Nanobody design against KWG Leptospira from Moraxella

Target, KWG Leptospira from Moraxella (possibly a single domain): MKKLLKPPVIAPALSSVSALACEKPQVTGYTSVDCLKDGLAKVKQNGKFGFIDNKGKVVIPVQYDNAWVFENGKALVQLNGEEFYIDETGKRLN

Starting nanobody, numbered sequentially along the chain: QVQLVESGGGLVQAGGSLRLSCAASGSISDFNLMGWYRQAPGKERELVAAISGRGVTDYADSVKGRFTISRDNAKNTVYLQMNSLKPEDTAVYYCNFKIFSFSGGSSEEYSYWGKGTPVTVSS

The predicted pose of the binder on its target:
């Protein structure tokens, strides 16, 4: 009695699909550089946060005490105890 | 570790209301951001509303004037009051909680997601 072998079912492994989610500008001189989000990467220098583009150009100078990454063209930042949203040029929205 | 527990989804007629809640357990930094995202079938997940620890809010244009985000800092709970619901609001709603965690002189950003709560708005 011969059993025909079924062709192997290539199930997608729980592989690192998210490994393509983090691209960073290649820069030096920052204590941290986050992944690009909406074309901007959050950076830290001298204990302050700012944002650079994918080529490492400073878009928003390091100045904030804390910052979240951009989402939908906005980022929540903290400066001197005040929290507010900025746009991708650094202009305060509220 | 932060764990998120969502509630309040379900089936509702157009024009109706629902209130979502999401409780976070664990220690939370002063600089945090709570929010709600939604994902309809075949669409990308989108921000619905966010609220900071100091009460600064942001809303998607599609929900302004109909949805209200609020939070109870003592309970580490975020709420989304959804009024005047439309069939276009049908989606799975996800709670999101972003915090910084300080360890050994460095800060790390963490983002936590709930499992999602389905909302269906029938015409």
């Amino acid at each position: 009695m011969k059993k025909l072998l079924k062709p192997p079912v290539i199930a997608p492994a729980l592989s690192s699909v998210s490994a393509l989610a983090c691209e960073k500008p290649q820069v030096t001189g920052y204590t941290s550089v986050d992944c690009l989000k909406d074309g901007l990467a959050k950076v830290k220098q001298n204990g302050k946060f700012g944002f650079i583009d994918n080529k490492g150009k400073v878009v928003i100078p390091v100045q904030y005490d804390n910052a979240w990454v951009f989402e939908n063209g906005k980022a929540l930042v903290q400066l001197n105890g005040e929290e507010f949203y900025i746009d991708e040029t650094g202009k305060r929205l509220n | 570790q932060v764990q998120l527990v969502e509630s309040g989804g379900g089936l509702v007629q157009a024009g109706g209301s629902l209130r979502l809640s999401c409780a976070a357990s664990g220690s939370i930094s002063d600089f945090n951001l709570m929010g709600w995202y939604r994902q309809a079938p075949g669409k990308e997940r989108e921000l619905v509303a966010a609220i900071s620890g100091r009460g600064v809010t942001d809303y998607a244009d599609s929900v302004k004037g109909r949805f209200t985000i609020s939070r109870d800092n003592a309970k580490n709970t975020v709420y989304l009051q959804m009024n005047s619901l439309k069939p276009e609001d049908t989606a799975v709603y996800y709670c999101n909680f972003k915090i910084f965690s300080f360890s050994g002189g460095s800060s790390e950003e963490y983002s936590y997601w709930g499992k999602g709560t389905p909302v269906t708005v029938s015409s």

All structures, and every verdict on whether a change helped, harmed or preserved binding, were computed rather than measured.

Design 1. For the Ser52 to Asn variant, we'd expect binding to be far weaker than that of the starting nanobody, which remained the current lead. Ser52, in CDR2, had hydrogen-bonded to the target's Glu83. Asn can also donate hydrogen bonds, but no reliable complex emerged, suggesting that its larger amide did not fit.

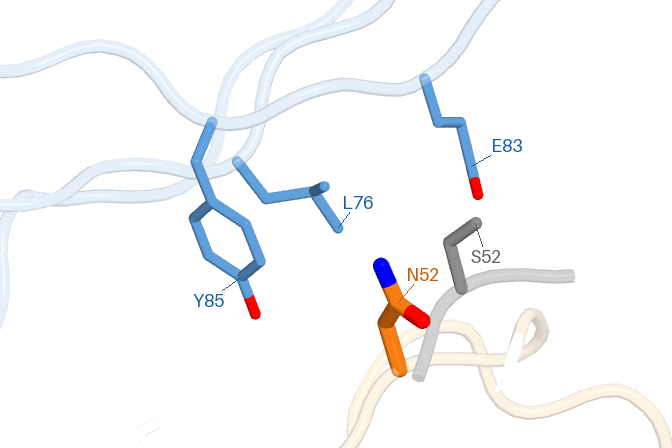
Ser52 to Asn near the target's Leu76, Glu83 and Tyr85, with the old side chain gray, the new one orange and target residues blue. The close-ups each come from a single predicted structure, whose polar contacts are dashed; a bond that most other predictions lack is treated as absent in the text.

Design 2. Carrying Thr57 to Pro and Phe100 to Arg, the modelled complex appeared more stable, and this design became the current lead. In CDR3, Phe100 had rested against the target's Asn66 and Trp68. Arg instead hydrogen-bonded to Asn66 and lay against Phe49, though near the like-charged Lys42. CDR2 position 57 only grazed the target's Tyr85 either way, but nearby Ser52 gained contact with the target's Leu76, and Arg54 a backbone hydrogen bond to Glu83. Either substitution could have been responsible.

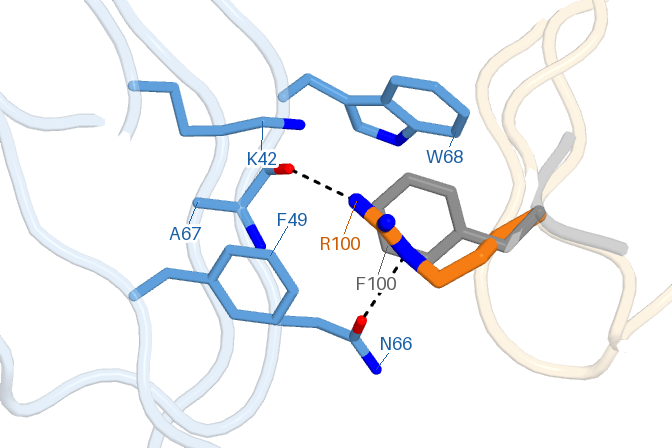
Phe100 to Arg, with the target's Lys42, Phe49, Asn66, Ala67 and Trp68.

Design 3. Phe31 to Ser with Asp58 to Ser gave a predicted poorer binder than the current lead. The CDR1 ring of Phe31 had nestled among the target's Asn66, Ala67, Trp68, Leu76, Gln78 and Glu83, a patch that Ser hardly reached. In CDR2, Ser58 still touched the target's Tyr85 but lost Asp's salt bridge to Lys74. New backbone hydrogen bonds to the target's Asn72 and Lys74 apparently did not compensate.

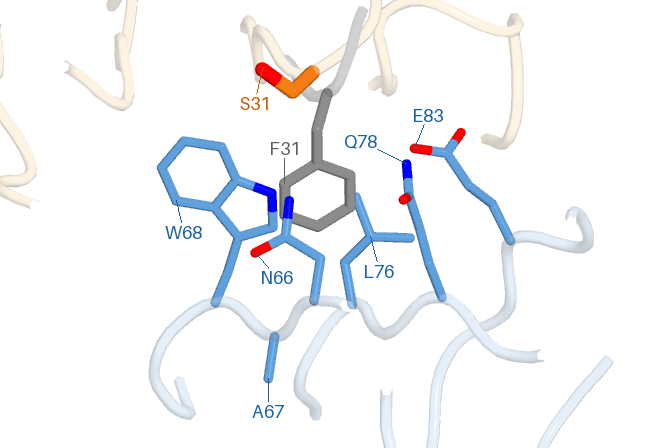
Phe31 to Ser, with the target's Asn66, Ala67, Trp68, Leu76, Gln78 and Glu83.

Design 4. With Lys98 to Arg and Arg100 to Phe, both in CDR3, we'd expect weaker binding than the current lead's. Arg98 kept contact with the target's Trp68 and formed a salt bridge to Glu71. Phe100 lay against the target's Phe49 and Trp68 but could not hydrogen-bond to Asn66. The nanobody also shifted, so the cost could not be assigned to one substitution.

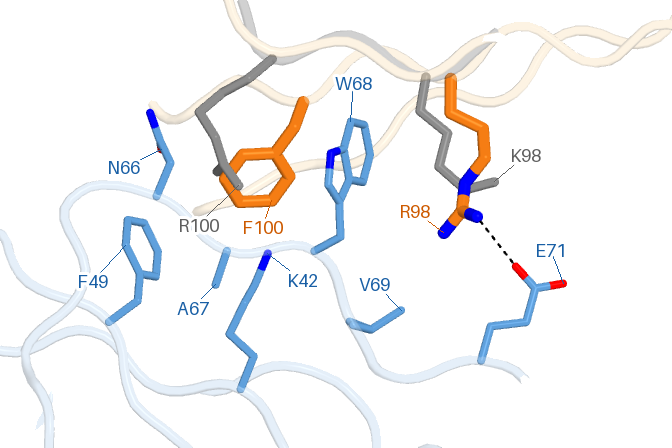
Lys98 to Arg and Arg100 to Phe, with target residues including Phe49, Asn66, Trp68 and Glu71.

Design 5. Carrying Leu33 to Gly, the complex was predicted to be much less stable than the current lead's. Leu33, in CDR1, had leaned on the target's Trp68, and without it no dependable binding arrangement was found. Gly removes the side chain and frees the backbone, and both effects may have mattered.

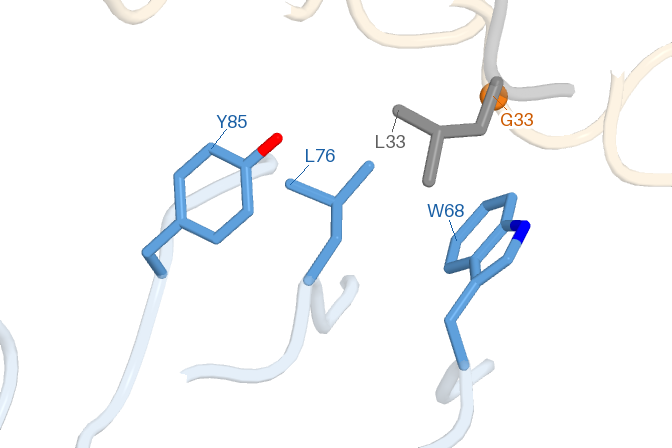
Leu33 to Gly, with the target's Trp68, Leu76 and Tyr85.

Design 6. Asp30 to Gln with Arg54 to Ile likely made a poorer binder than the current lead. CDR1 position 30 lost only a faint contact with the target's Glu83. Ile54 still touched Glu83, but Arg's hydrogen bonds to that residue and to the target's Gly81 backbone disappeared. A hydrocarbon side chain plausibly suited this acidic spot less well, although the two substitutions were not separated.

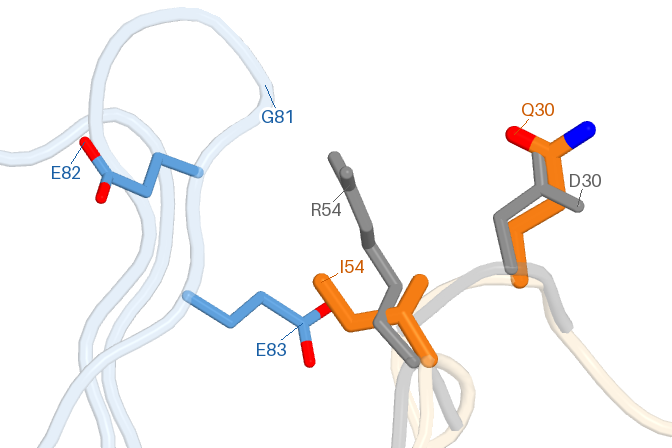
Asp30 to Gln and Arg54 to Ile, with the target's Gly81, Glu82 and Glu83.

Design 7. For the Leu33 to Trp variant, we'd expect binding to fall below the current lead's. Trp kept the contact with the target's Trp68, reached Leu76 and hydrogen-bonded to Tyr85. These additions do not explain the decline, though accommodating so large a ring may have carried a cost.

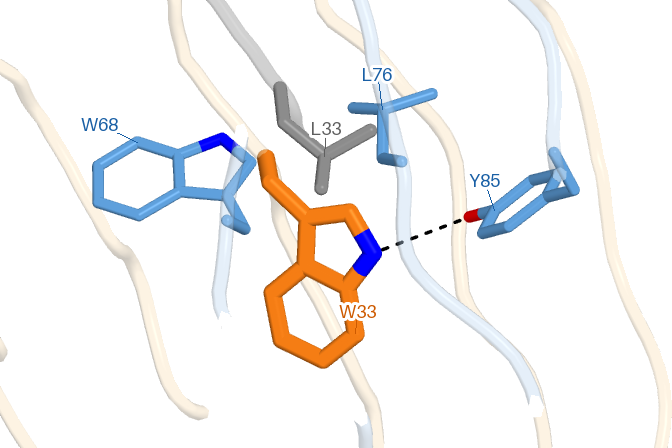
Leu33 to Trp, with the target's Trp68, Leu76 and Tyr85.

Design 8. Carrying Leu33 to Thr, the modelled complex appeared more stable, and this design became the current lead. A hydrogen bond to the target's Trp68 replaced Leu's nonpolar contact. Taken with Gly and Trp, this suggested that the position favored a compact side chain with a polar group able to engage the indole.

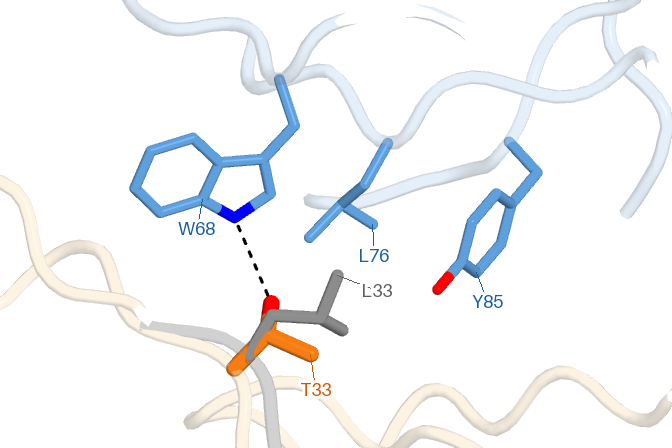
Leu33 to Thr, with the target's Trp68, Leu76 and Tyr85.

Design 9. Phe31 to Ile yielded a predicted binder far poorer than the current lead. Phe had spanned the target's surface from Asn66 and Trp68 to Leu76 and Glu83, whereas the variant had no convincing placement. Hydrophobicity alone seemed insufficient, perhaps because branched Ile cannot cover what a flat ring does.

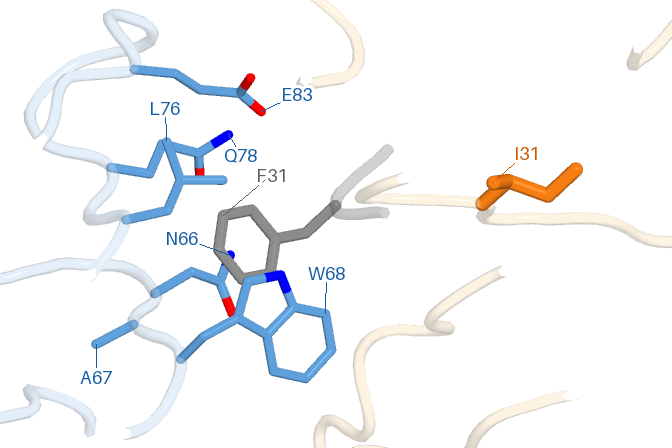
Phe31 to Ile, overlaid on the earlier pose, with the target's Asn66, Ala67, Trp68, Leu76, Gln78 and Glu83.

Design 10. With Asp30 to Gly and Asp58 to Arg, we'd expect much weaker binding than the current lead's. Asp30 had only brushed the target's Glu83, while Asp58 had paired with Lys74 and touched Tyr85. No trustworthy complex was obtained. Repulsion between Arg58 and the target's Lys74 was a plausible cause, but Gly30 may also have loosened CDR1.

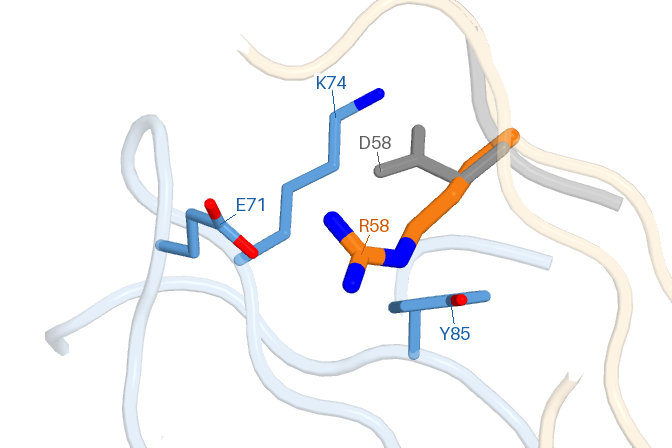
Asp58 to Arg, overlaid on the earlier pose, with the target's Glu71, Lys74 and Tyr85.

Design 11. Carrying Arg100 to Glu, the complex was predicted to be more stable, and this design became the current lead. Glu kept the hydrogen bond to the target's Asn66 while giving up contacts with Phe49 and the Ala67 backbone. It also removed the positive charge beside the target's Lys42, which may have helped. Meanwhile, the nanobody's Glu109 lost both its salt bridge to the target's Lys42 and its unfavorable approach to Asp34, and hydrogen-bonded to the Val69 backbone.

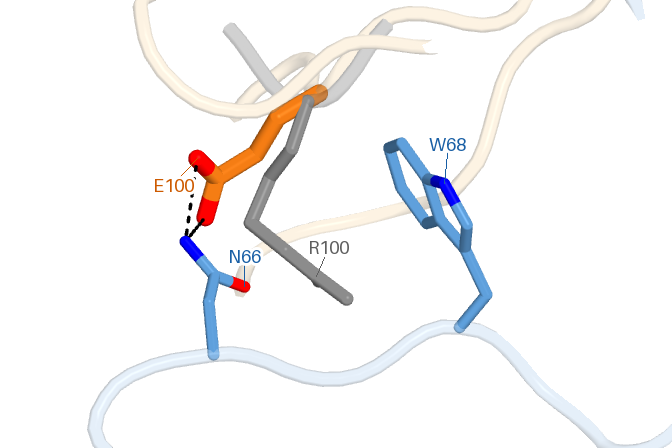
Arg100 to Glu, with the old binder overlaid on the new pose beside the target's Asn66 and Trp68.

Design 12. Lys98 to Arg, this time alone, likely made a far poorer binder than the current lead. Lys98 had lain against the target's Trp68 and formed a salt bridge with Glu71, but the variant could not be placed with confidence. Arg had made both contacts in design 4, which also fared worse, so charge was apparently not enough. Its broader tip may have fitted less comfortably.

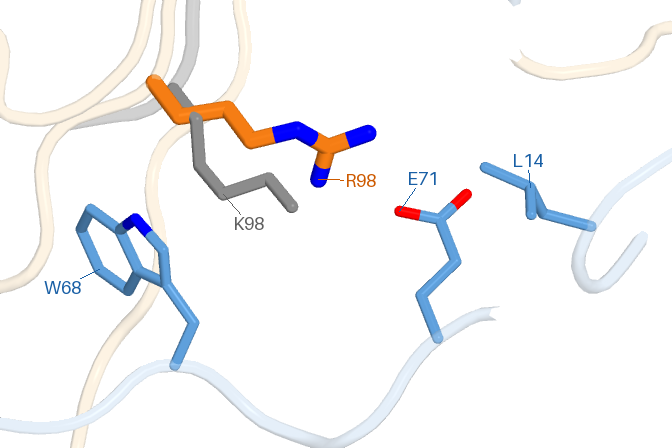
Lys98 to Arg, overlaid on the earlier pose, with the target's Leu14, Trp68 and Glu71.

Design 13. For the Phe31 to Gln variant, we'd expect binding far below the current lead's. The ring's patch on the target now included Val77, and with Gln no reliable complex formed in the model. A flexible, polar side chain presumably could not replace that broad aromatic surface.

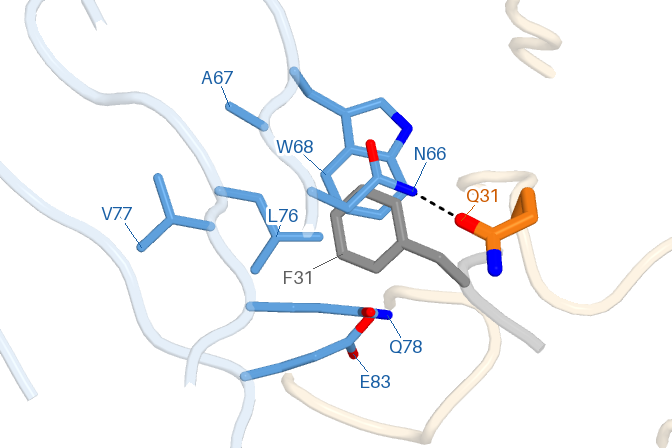
Phe31 to Gln, with the target's Asn66, Ala67, Trp68, Leu76, Val77, Gln78 and Glu83.

Design 14. Carrying Phe31 to Leu and Pro57 to Met, the modelled complex appeared much less stable than the current lead's. Leu retained only a glancing contact with the target's Trp68, and Met merely skimmed Tyr85 and Asn94. The nanobody shifted, losing the Thr33 hydrogen bond to the target's Trp68 and some CDR2 contacts. This matched the other Phe31 replacements, though Met57 may have contributed.

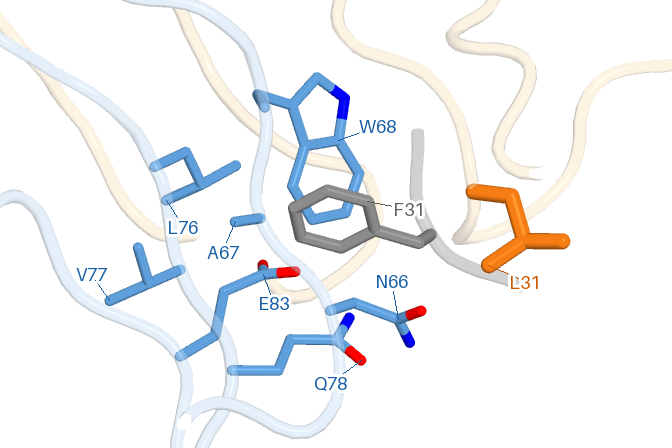
Phe31 to Leu, with target residues including Asn66, Trp68, Leu76 and Glu83.

Design 15. Glu109 to Pro, in CDR3, gave a predicted poorer binder than the current lead. Pro still touched the target's Trp68 but lost the hydrogen bond to the Val69 backbone, and Lys98 lost its salt bridge to the target's Glu71. New hydrogen bonds from Ser107 to the target's Asp34 and Lys42 seemingly did not repay those losses.

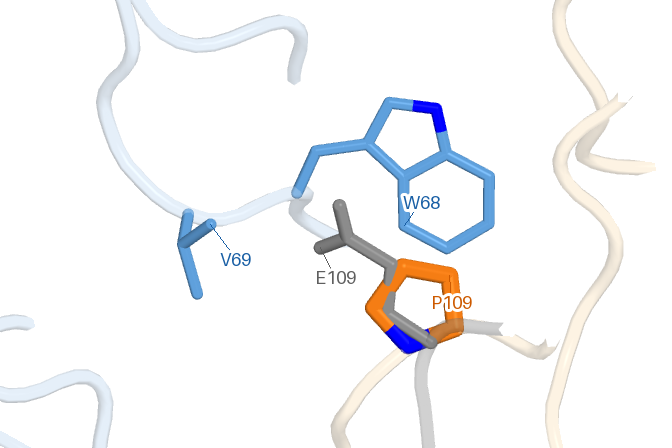
Glu109 to Pro, with the target's Trp68 and Val69.

Design 16. For the Gly53 to Tyr variant, we'd expect much weaker binding than the current lead's. Either residue at this CDR2 position scarcely touched the target's Glu83, but with Tyr the nanobody moved. Despite new CDR3 contacts, Thr33 and Glu100 lost their hydrogen bonds to the target's Trp68 and Asn66, and framework residue Tyr37 no longer rested against Glu71. The loop may have needed Gly's small size or backbone freedom.

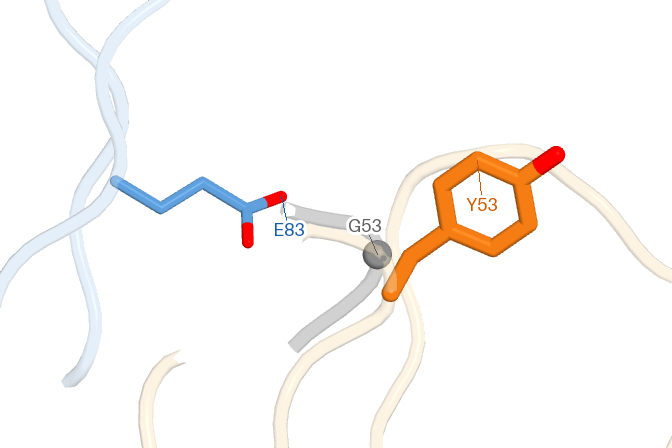
Gly53 to Tyr, with the target's Glu83.

Design 17. Carrying Ser103 to Glu, the complex was predicted to be far less stable than the current lead's. Ser103, in CDR3, had lightly touched the target's Lys2. Glu formed no salt bridge there, or any lasting contact, and the nanobody shifted. So small a local loss does not explain the size of the decline.

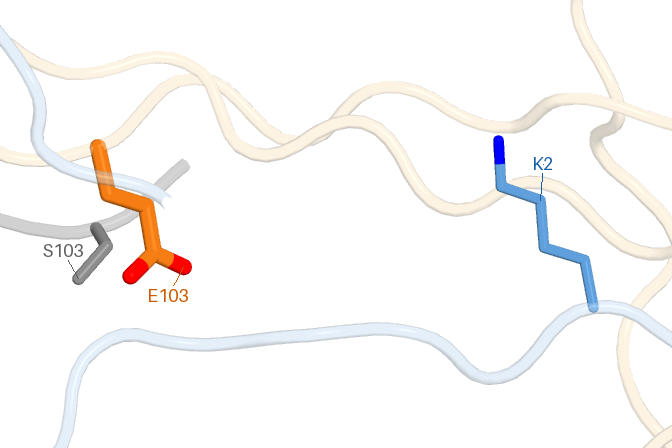
Ser103 to Glu, with the target's Lys2.

Design 18. Lys98 to Arg with Glu109 to Pro likely made a much poorer binder than the current lead. The original residues had both contacted the target's Trp68 while bonding to Glu71 and the Val69 backbone, respectively. No credible complex emerged, consistent with the predicted cost of each substitution alone.

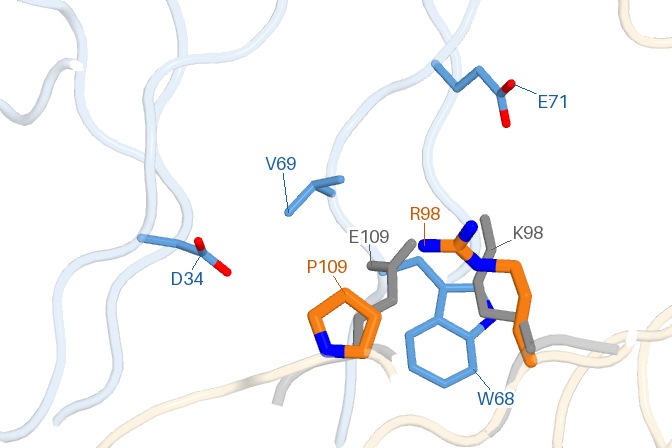
Lys98 to Arg and Glu109 to Pro, overlaid on the earlier pose, with the target's Asp34, Trp68, Val69 and Glu71.

The best design overall was design 11, which differed from the start by Leu33 to Thr, Thr57 to Pro and Phe100 to Glu. It was predicted to bind far better than the starting nanobody, with moderate confidence in the modelled interface.

Final sequence: QVQLVESGGGLVQAGGSLRLSCAASGSISDFNTMGWYRQAPGKERELVAAISGRGVPDYADSVKGRFTISRDNAKNTVYLQMNSLKPEDTAVYYCNFKIESFSGGSSEEYSYWGKGTPVTVSS

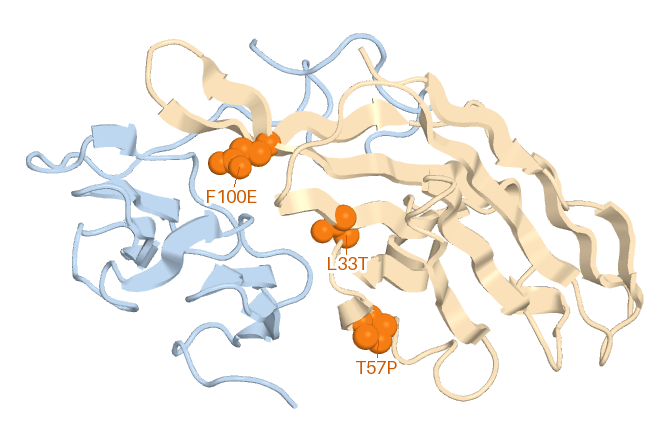
The whole final complex, with the target pale blue, the nanobody pale orange and the changed side chains as orange spheres.

Against this target, the predictions favor a binder organized around the target's Trp68 and the neighboring strand surface. They favor Phe at nanobody position 31 to cover that patch, compact, polar Thr at 33 to hydrogen-bond to Trp68, and Lys at 98 to lie against Trp68 and pair with Glu71, which the nanobody's Tyr37 also engages. Glu is favored at 100 and 109, bonding to the target's Asn66 and Val69 backbone.

In CDR2, the predictions favor small residues at 52 and 53, with Ser52 bonding to the target's Glu83. Arg54 facing Glu83, Pro57, and Asp58 facing Lys74 are worth keeping, although none was tested alone. The predictions disfavor losing the ring at 31, Gly or Trp at 33, Arg at 98, Glu at 103 and Pro at 109. Added contacts did not guarantee an improvement, and every design that shifted the nanobody on the target was predicted to bind more weakly.